The target was the ribosomal subunit interface protein from Bacteroidota.

Target sequence: MEIRLNTDNNFTASAAFLEKVSEELKKKLHRFSEYITAAEVFFGDENSNKTGVNDKRCTIEVRPRHLHPEAVTHYADTVDHAFNGAVDKIRNLLDNRIGKLQSR

Starting minibinder: GESKIEKLARVVKDRDPKVSDEDLEIAKKYLEAFGENEESDEKRLAVLREIRKKFREMAVFQILASYLRNSIRAKMTQDEALSYAIRLIRNQ

Modelled complex:
Amino acid sequence: MEIRLNTDNNFTASAAFLEKVSEELKKKLHRFSEYITAAEVFFGDENSNKTGVNDKRCTIEVRPRHLHPEAVTHYADTVDHAFNGAVDKIRNLLDNRIGKLQSR
Amino acid sequence: GESKIEKLARVVKDRDPKVSDEDLEIAKKYLEAFGENEESDEKRLAVLREIRKKFREMAVFQILASYLRNSIRAKMTQDEALSYAIRLIRNQ
């Protein structure tokens, strides 16, 4: 599974953070790995009219084999919370679409 | 016959069928404004911020805004930017 990172002009992240995101996403999506060829993570920092209110954005797109890409977006007060919320959303979406297709 | 703005809107709808026709018409107006400001990176970025605000909860529009921002960095014309976004959003 290939992972790509995409950041907006007004968003700054350390190389260490981006490496952590890549490793955590691989880990969290591992059980879907035979269904997904690629994932892309988009980060942004959006100014709100209310200072500090959920202005960090994380959007995750996954590209399943032979199916439409699926995507989620999540806003939170920190970059870590935005990422973790988006990860939860994409995992729930994948569970609903393909999670029970795996033989156990 | 279909304009590239109309094609991009159709591709967005195909990616997320929950996008309303009303949202698509609003998005088309933003895409027209994006092209009208082709000579000003700052004004085009401002249009993209408006897209992100209007469609805050819709991932397909956040992705669209990101690809159009990339087109600015690559110094694409409006026509090239639309073709680029169409290709990436449709991408299998």

All structures and binding effects here were predicted by computer, not measured.

## Design 1

The starting binder served as the parent for A59->I/Q62->N, both in helix 4. A59 lay against target strand residues A71, V72 and T73, while Q62 hydrogen-bonded to target R57 and Y75. The design ranked far lower. No reliable complex was predicted, so contacts could not explain the result, although a branched isoleucine may have crowded the strand.

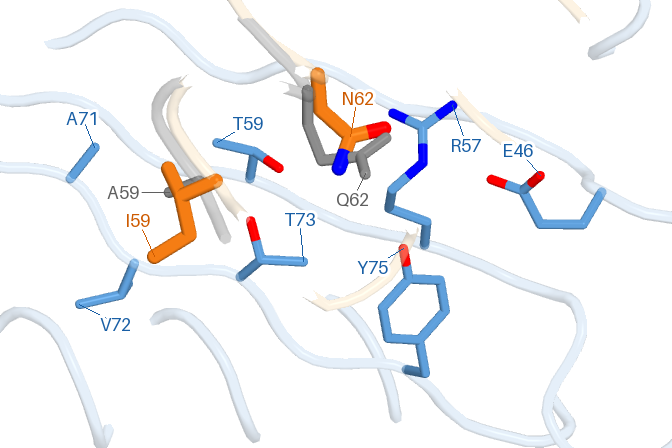
A59->I/Q62->N near target R57, A71, V72, T73 and Y75, with old side chains in gray, new ones in orange and target residues in blue. Each close-up shows one of several predicted models, with close polar atoms joined by dashes; the discussion ignores those that don't recur across predictions.

## Design 2

R69->N/L88->R changed binder helices 4 and 5. R69 had rested on target loop residues D8 and N9, and L88 had only grazed target R63. By the score, this design was far superior, and it became the parent. N69 kept the loop contacts and added a hydrogen bond to target N9. R88 formed a salt bridge with target E40, despite the like charge of target R4 nearby, and its backbone hydrogen-bonded to target R63. Better polar pairing probably helped, though neither mutation was tested alone.

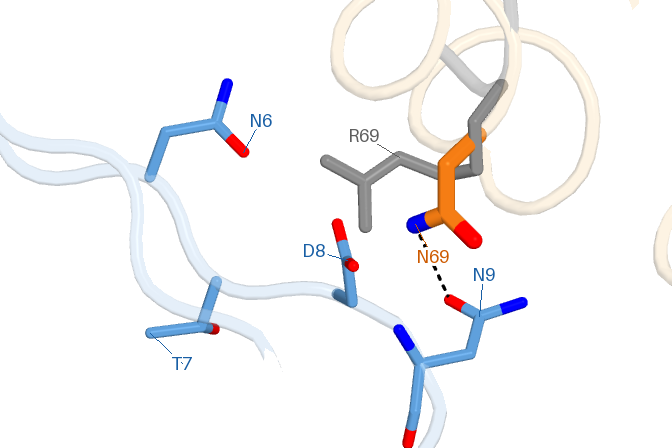
R69->N beside target N6, T7, D8 and N9.

## Design 3

Next came R56->I/R90->F. Binder loop residue R56 formed a salt bridge with target D55 and held target Y75 through packing and a backbone hydrogen bond; R90, in helix 5, brushed target R63. The variant ranked far below the parent. I56 retained only the packing, F90 found no lasting contact, and the binder shifted. The polar contacts of R56 may have helped fix its orientation.

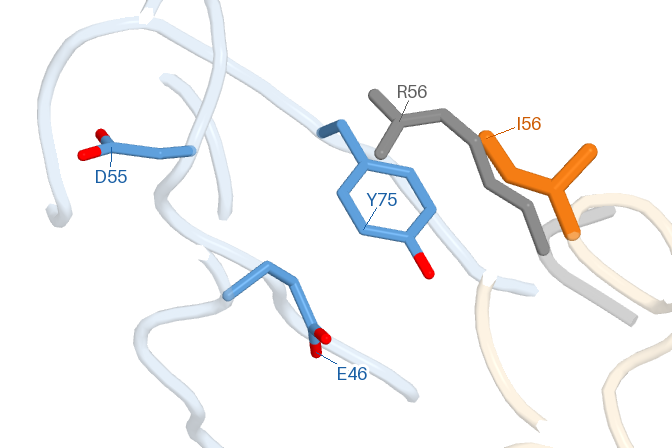
R56->I with target E46, D55 and Y75.

## Design 4

R15->V/A59->I replaced a helix 1 arginine that paired with target E61 and touched P69, along with the alanine facing target A71 and V72. The result was far inferior by the score. V15 touched target H68 instead, and I59 reached target T73. Binder R56 lost its hydrogen bond to target Y75, and binder Y67 switched from target E40 to E61. The missing salt bridge, the added bulk at 59 or both may have disturbed the fit.

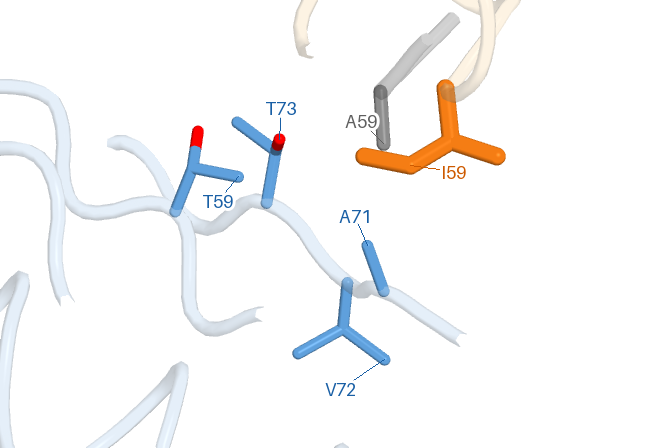
A59->I facing target T59, A71, V72 and T73.

## Design 5

The same binder positions were mutated in R15->Y/A59->G, again exchanging the partners of target E61 and P69 and of target A71 and V72. This design ranked about level with the parent, which was retained. Y15 hydrogen-bonded to E61 and still leaned on P69, while G59 made little contact. Binder N69, N70 and I89 gained hydrogen bonds to target N9, N6 and R63, respectively. These may have offset the lost salt bridge and methyl group.

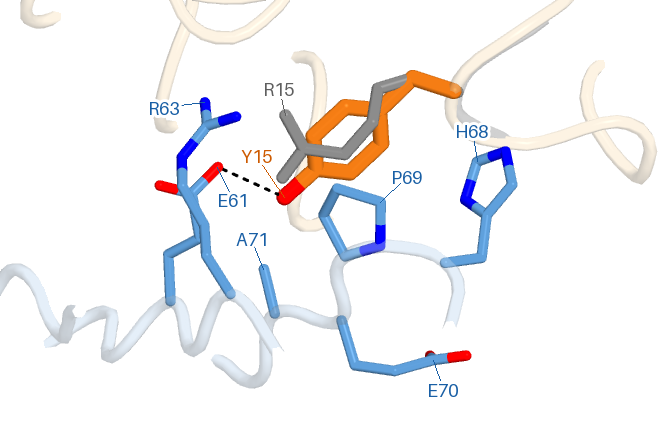
R15->Y near target E61, R63, H68 and P69.

## Design 6

In R15->P/Y67->D, the arginine paired with target E61 changed together with a helix 4 tyrosine that hydrogen-bonded to target E40 and lay against F42. The pair ranked far lower, and the binder could not be placed with confidence. Proline may have disrupted helix 1, and aspartate would have brought negative charge toward target E40 and E61.

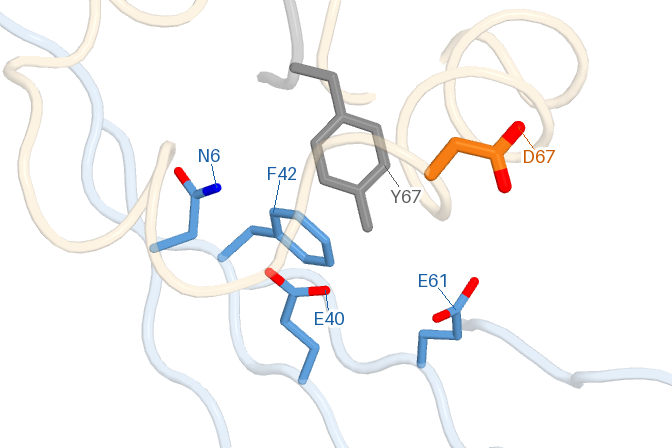
Y67->D overlaid on the parent's pose, near target E40, F42 and E61.

## Design 7

A59->Y/N69->E altered helix 4 where A59 met target A71 and V72 and where N69 met target D8 and N9. The score placed this design far below the parent. With no dependable model of the complex, the cause remained uncertain. Tyrosine was plausibly too large for the space at 59, and glutamate may have been repelled by target D8.

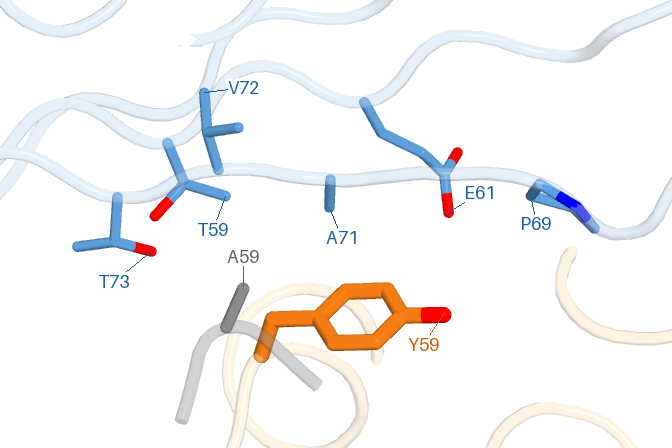
A59->Y beside target A71, V72 and T73.

## Design 8

Before the mutations Q62->I/N91->F, binder Q62 rested against target R57, and N91, in the terminal loop, had no stable partner. The ranking was essentially unchanged, and the parent stayed. I62 preserved the contact with R57, suggesting that a nonpolar side chain could serve there. F91 reached target L67, H68 and P69, but contacts from binder R52 to target R57 and from binder N69 to target D8 disappeared, perhaps cancelling any benefit.

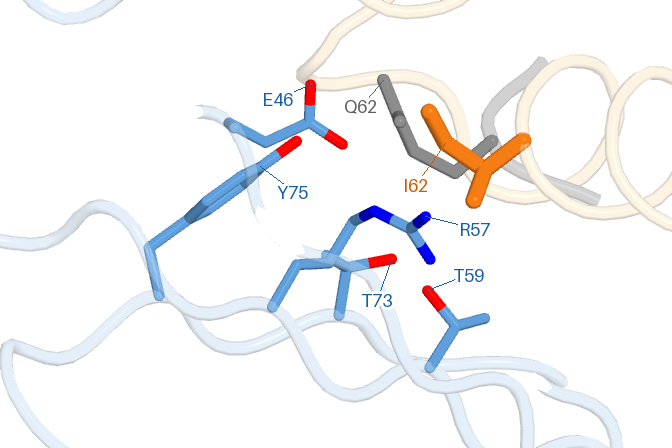
Q62->I with target R57, T73 and Y75.

## Design 9

I89->L/N91->G changed a helix 5 residue and a terminal loop residue, neither in regular contact with the target. This design ranked higher and became the parent. L89 still had no steady partner, but the backbone of G91 hydrogen-bonded to target R63. Glycine's flexibility may have let the tail settle more easily, although an effect of leucine within the binder could not be excluded.

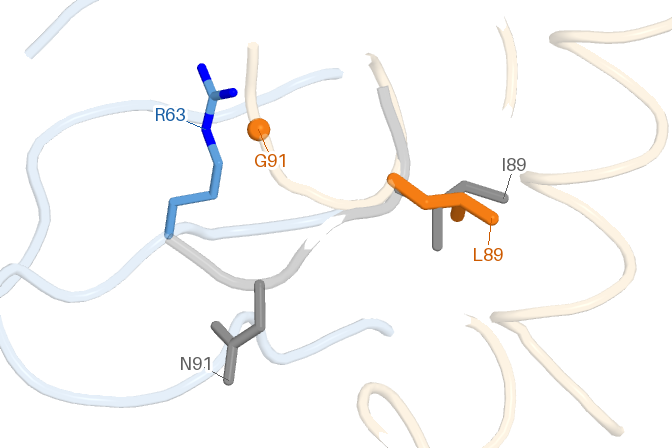
I89->L/N91->G near target R63, with the old binder overlaid on the new pose.

## Design 10

Y67->S/G91->E replaced the tyrosine contacting target E40 and F42 and the glycine bonded to target R63. It proved far inferior by the score. E91 kept the backbone hydrogen bond, whereas S67 made no persistent contact. The likelier cause was therefore serine's inability to reach E40 and F42, though the two mutations were not separated.

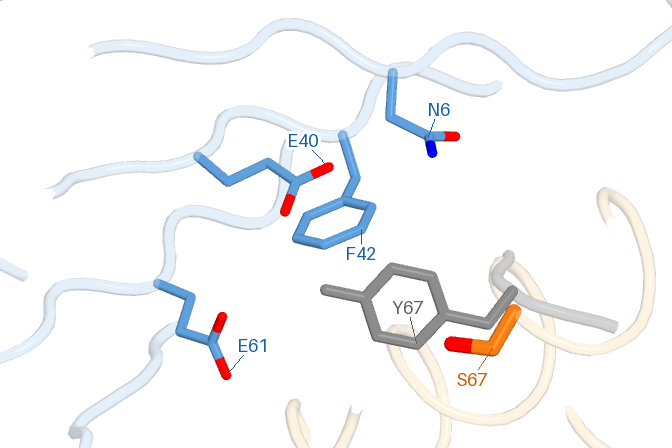
Y67->S facing target N6, E40, F42 and E61.

## Design 11

The mutations A59->E/G91->N affected the alanine against target A71, V72 and T73 and the glycine at target R63. The design ranked far lower. Yet E59 added hydrogen bonds to T73, and N91 hydrogen-bonded to R63, so the contacts alone did not explain the drop. Stripping water from a carboxylate in a tight space may have cost more than the new bonds repaid.

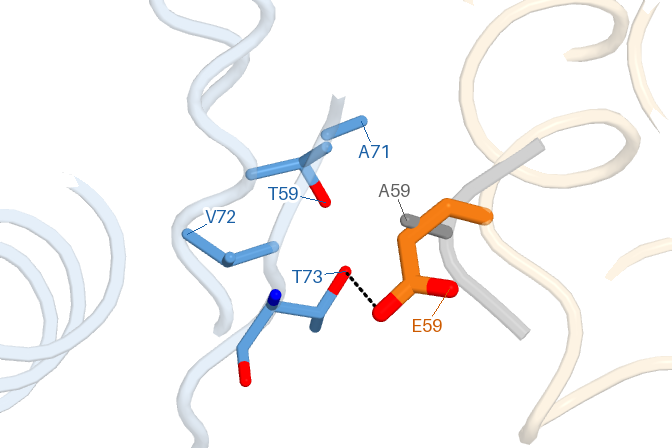
A59->E against target T59, A71, V72 and T73.

## Design 12

Both mutations in Y67->Q/R73->P lay in helix 4. Y67 engaged target E40 and F42, while R73 hydrogen-bonded to target N9 and the backbone of T7. This variant fell far below the parent in rank and yielded no trustworthy pose. Proline, which lacks a backbone hydrogen-bond donor, may have distorted the helix, and glutamine may have covered F42 poorly.

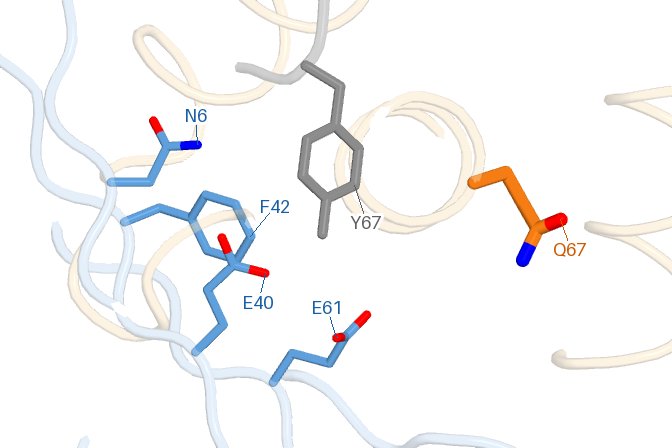
Y67->Q overlaid on the parent's pose, beside target E40, F42 and E61.

## Design 13

R56->I/E57->S changed the binder loop before helix 4, where R56 held target Y75 and E57 skimmed target T73. By the score it was far inferior. No convincing complex emerged to show why. Its sharing R56->I with design 3 suggested that the arginine mattered, although each design carried a second mutation.

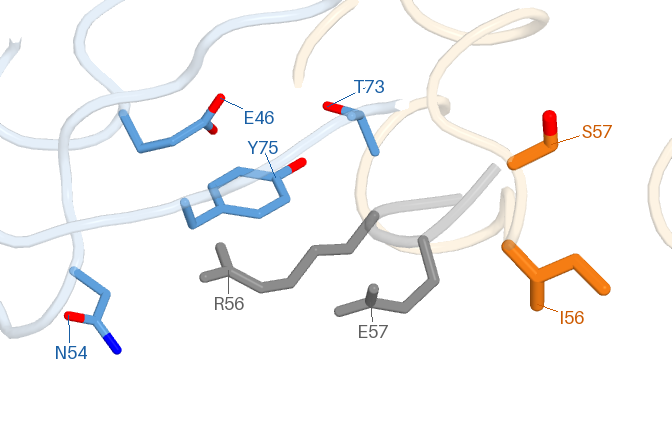
R56->I/E57->S overlaid on the parent's pose, near target N54, T73 and Y75.

## Design 14

Q62->N/N69->S shortened two helix 4 side chains, the first lying on target R57 and the second hydrogen-bonded to target N9. The combination ranked far lower. N62 still touched R57 and gained a hydrogen bond to target Y75, but S69 scarcely reached N9. That lost bond offered the simplest explanation, though Q62->N had also appeared in the low-ranking design 1.

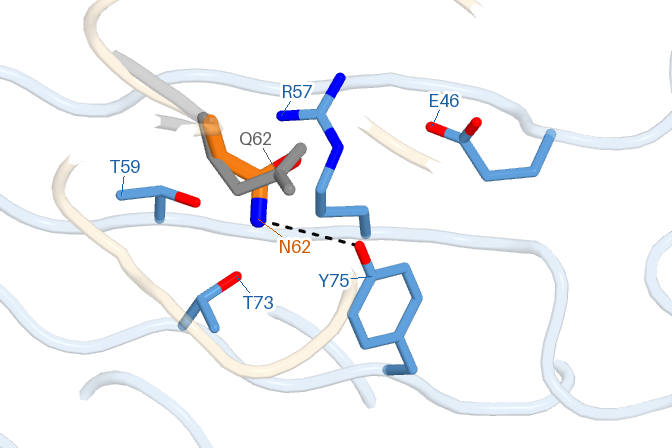
Q62->N beside target R57, T73 and Y75.

## Design 15

Y67->R/N70->Q exchanged the tyrosine at target E40 and F42 and a helix 4 asparagine that only brushed target N6. The design was superior by the score and became the parent. R67 formed salt bridges with target E40 and E61 while staying against F42, and Q70 hydrogen-bonded to N6. Binder Q62 and I63 also gained contact with target T73 and A71, respectively. Arginine probably suited an acidic patch beside an aromatic ring, and glutamine's extra reach may have contributed too.

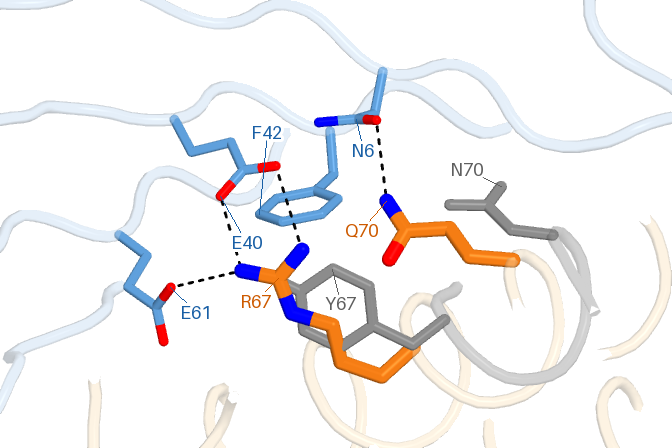
Y67->R/N70->Q with target N6, E40, F42 and E61.

## Design 16

R52->N/R67->Y restored tyrosine opposite target E40 and E61 and replaced a helix 3 arginine that paired with target D8 and lay against E46 and R57. It ranked far below the parent. N52 touched only E46, and Y67 kept F42 but offered a hydrogen bond to E40 in place of the salt bridges. Losing charge pairing at both sites probably accounted for the drop.

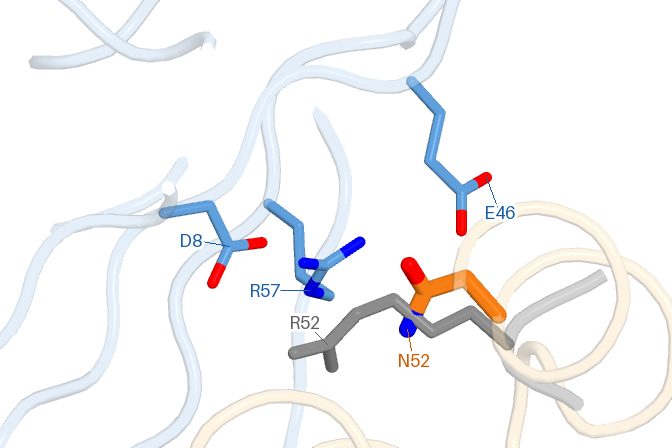
R52->N near target D8, E46 and R57.

## Design 17

In helix 3, L45->P/R52->L changed a leucine with slight contact to target N9 and the arginine paired with target D8. The variant was far inferior by the score, and its position on the target was unresolved. Proline may have broken the helix, while leucine could not have supplied the salt bridge.

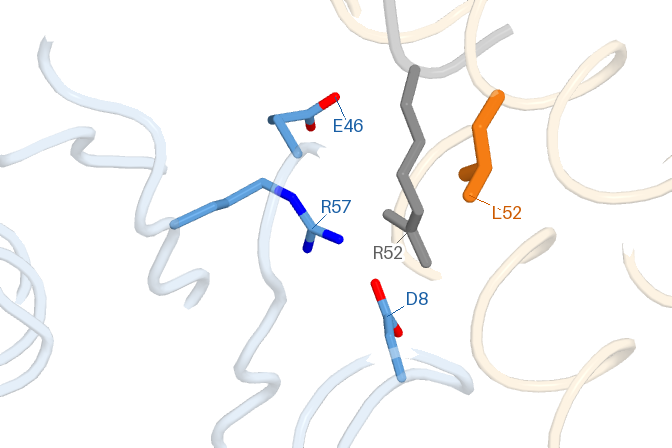
R52->L beside target D8, E46 and R57.

## Design 18

R52->K/Q70->L replaced the binder's salt-bridge partner for target D8 and its hydrogen-bond partner for target N6. This design ranked far lower, with no reliable pose to interpret. Lysine kept the charge but may have lacked arginine's reach and geometry. Alternatively, leucine may have been a poor neighbour for the polar N6.

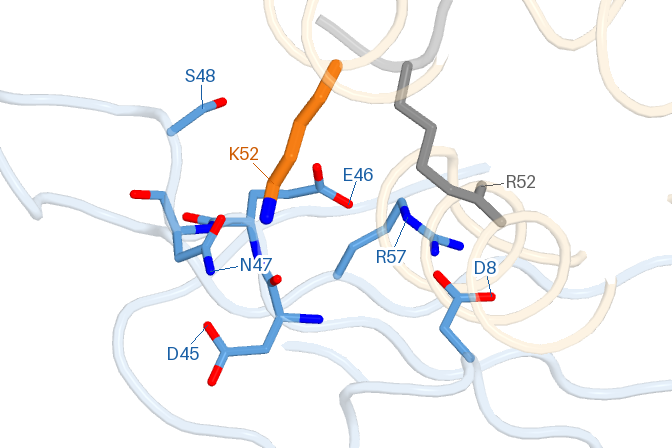
R52->K overlaid on the parent's pose, near target D8, E46 and R57.

## What the predictions favored

Design 15 was the best overall and ranked far above the start, with a confidently predicted interface. It carried Y67->R/R69->N/N70->Q/L88->R/I89->L/N91->G.

Final sequence: GESKIEKLARVVKDRDPKVSDEDLEIAKKYLEAFGENEESDEKRLAVLREIRKKFREMAVFQILASRLNQSIRAKMTQDEALSYAIRRLRGQ

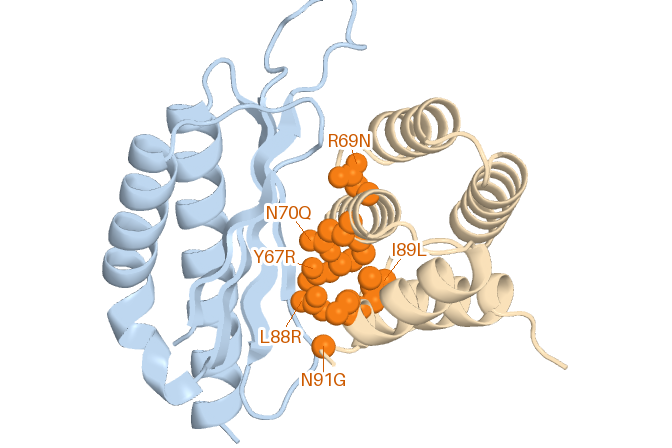
The final complex, with the target in pale blue, the binder in pale orange and side chains that differ from the start as orange spheres.

Binder helix 4 carried the centre of the modelled interface. The predictions favored a small residue at 59 against target A71, V72 and T73, and tolerated glutamine or isoleucine at 62. Binder I63 and S66, never varied, covered target F42. Position 67 was best served by a long side chain that could lie on F42 and engage target E40 and E61, as arginine did. Polar N69, Q70 and R73 supplied hydrogen bonds to target N6, T7 and N9.

Around this centre, the favored design paired binder arginines with target acids: R15 with E61, R52 with D8 and R88 with E40. Tyrosine appeared tolerable at 15, binder R56 held target Y75, and glycine seemed to suit the tail at 91.

Because mutations came in pairs, these preferences remained inferences. The predictions argued against bulk or charge at 59, short side chains at 67, acidic residues facing target acids, replacement of R52 or R56, and proline in the binder's helices.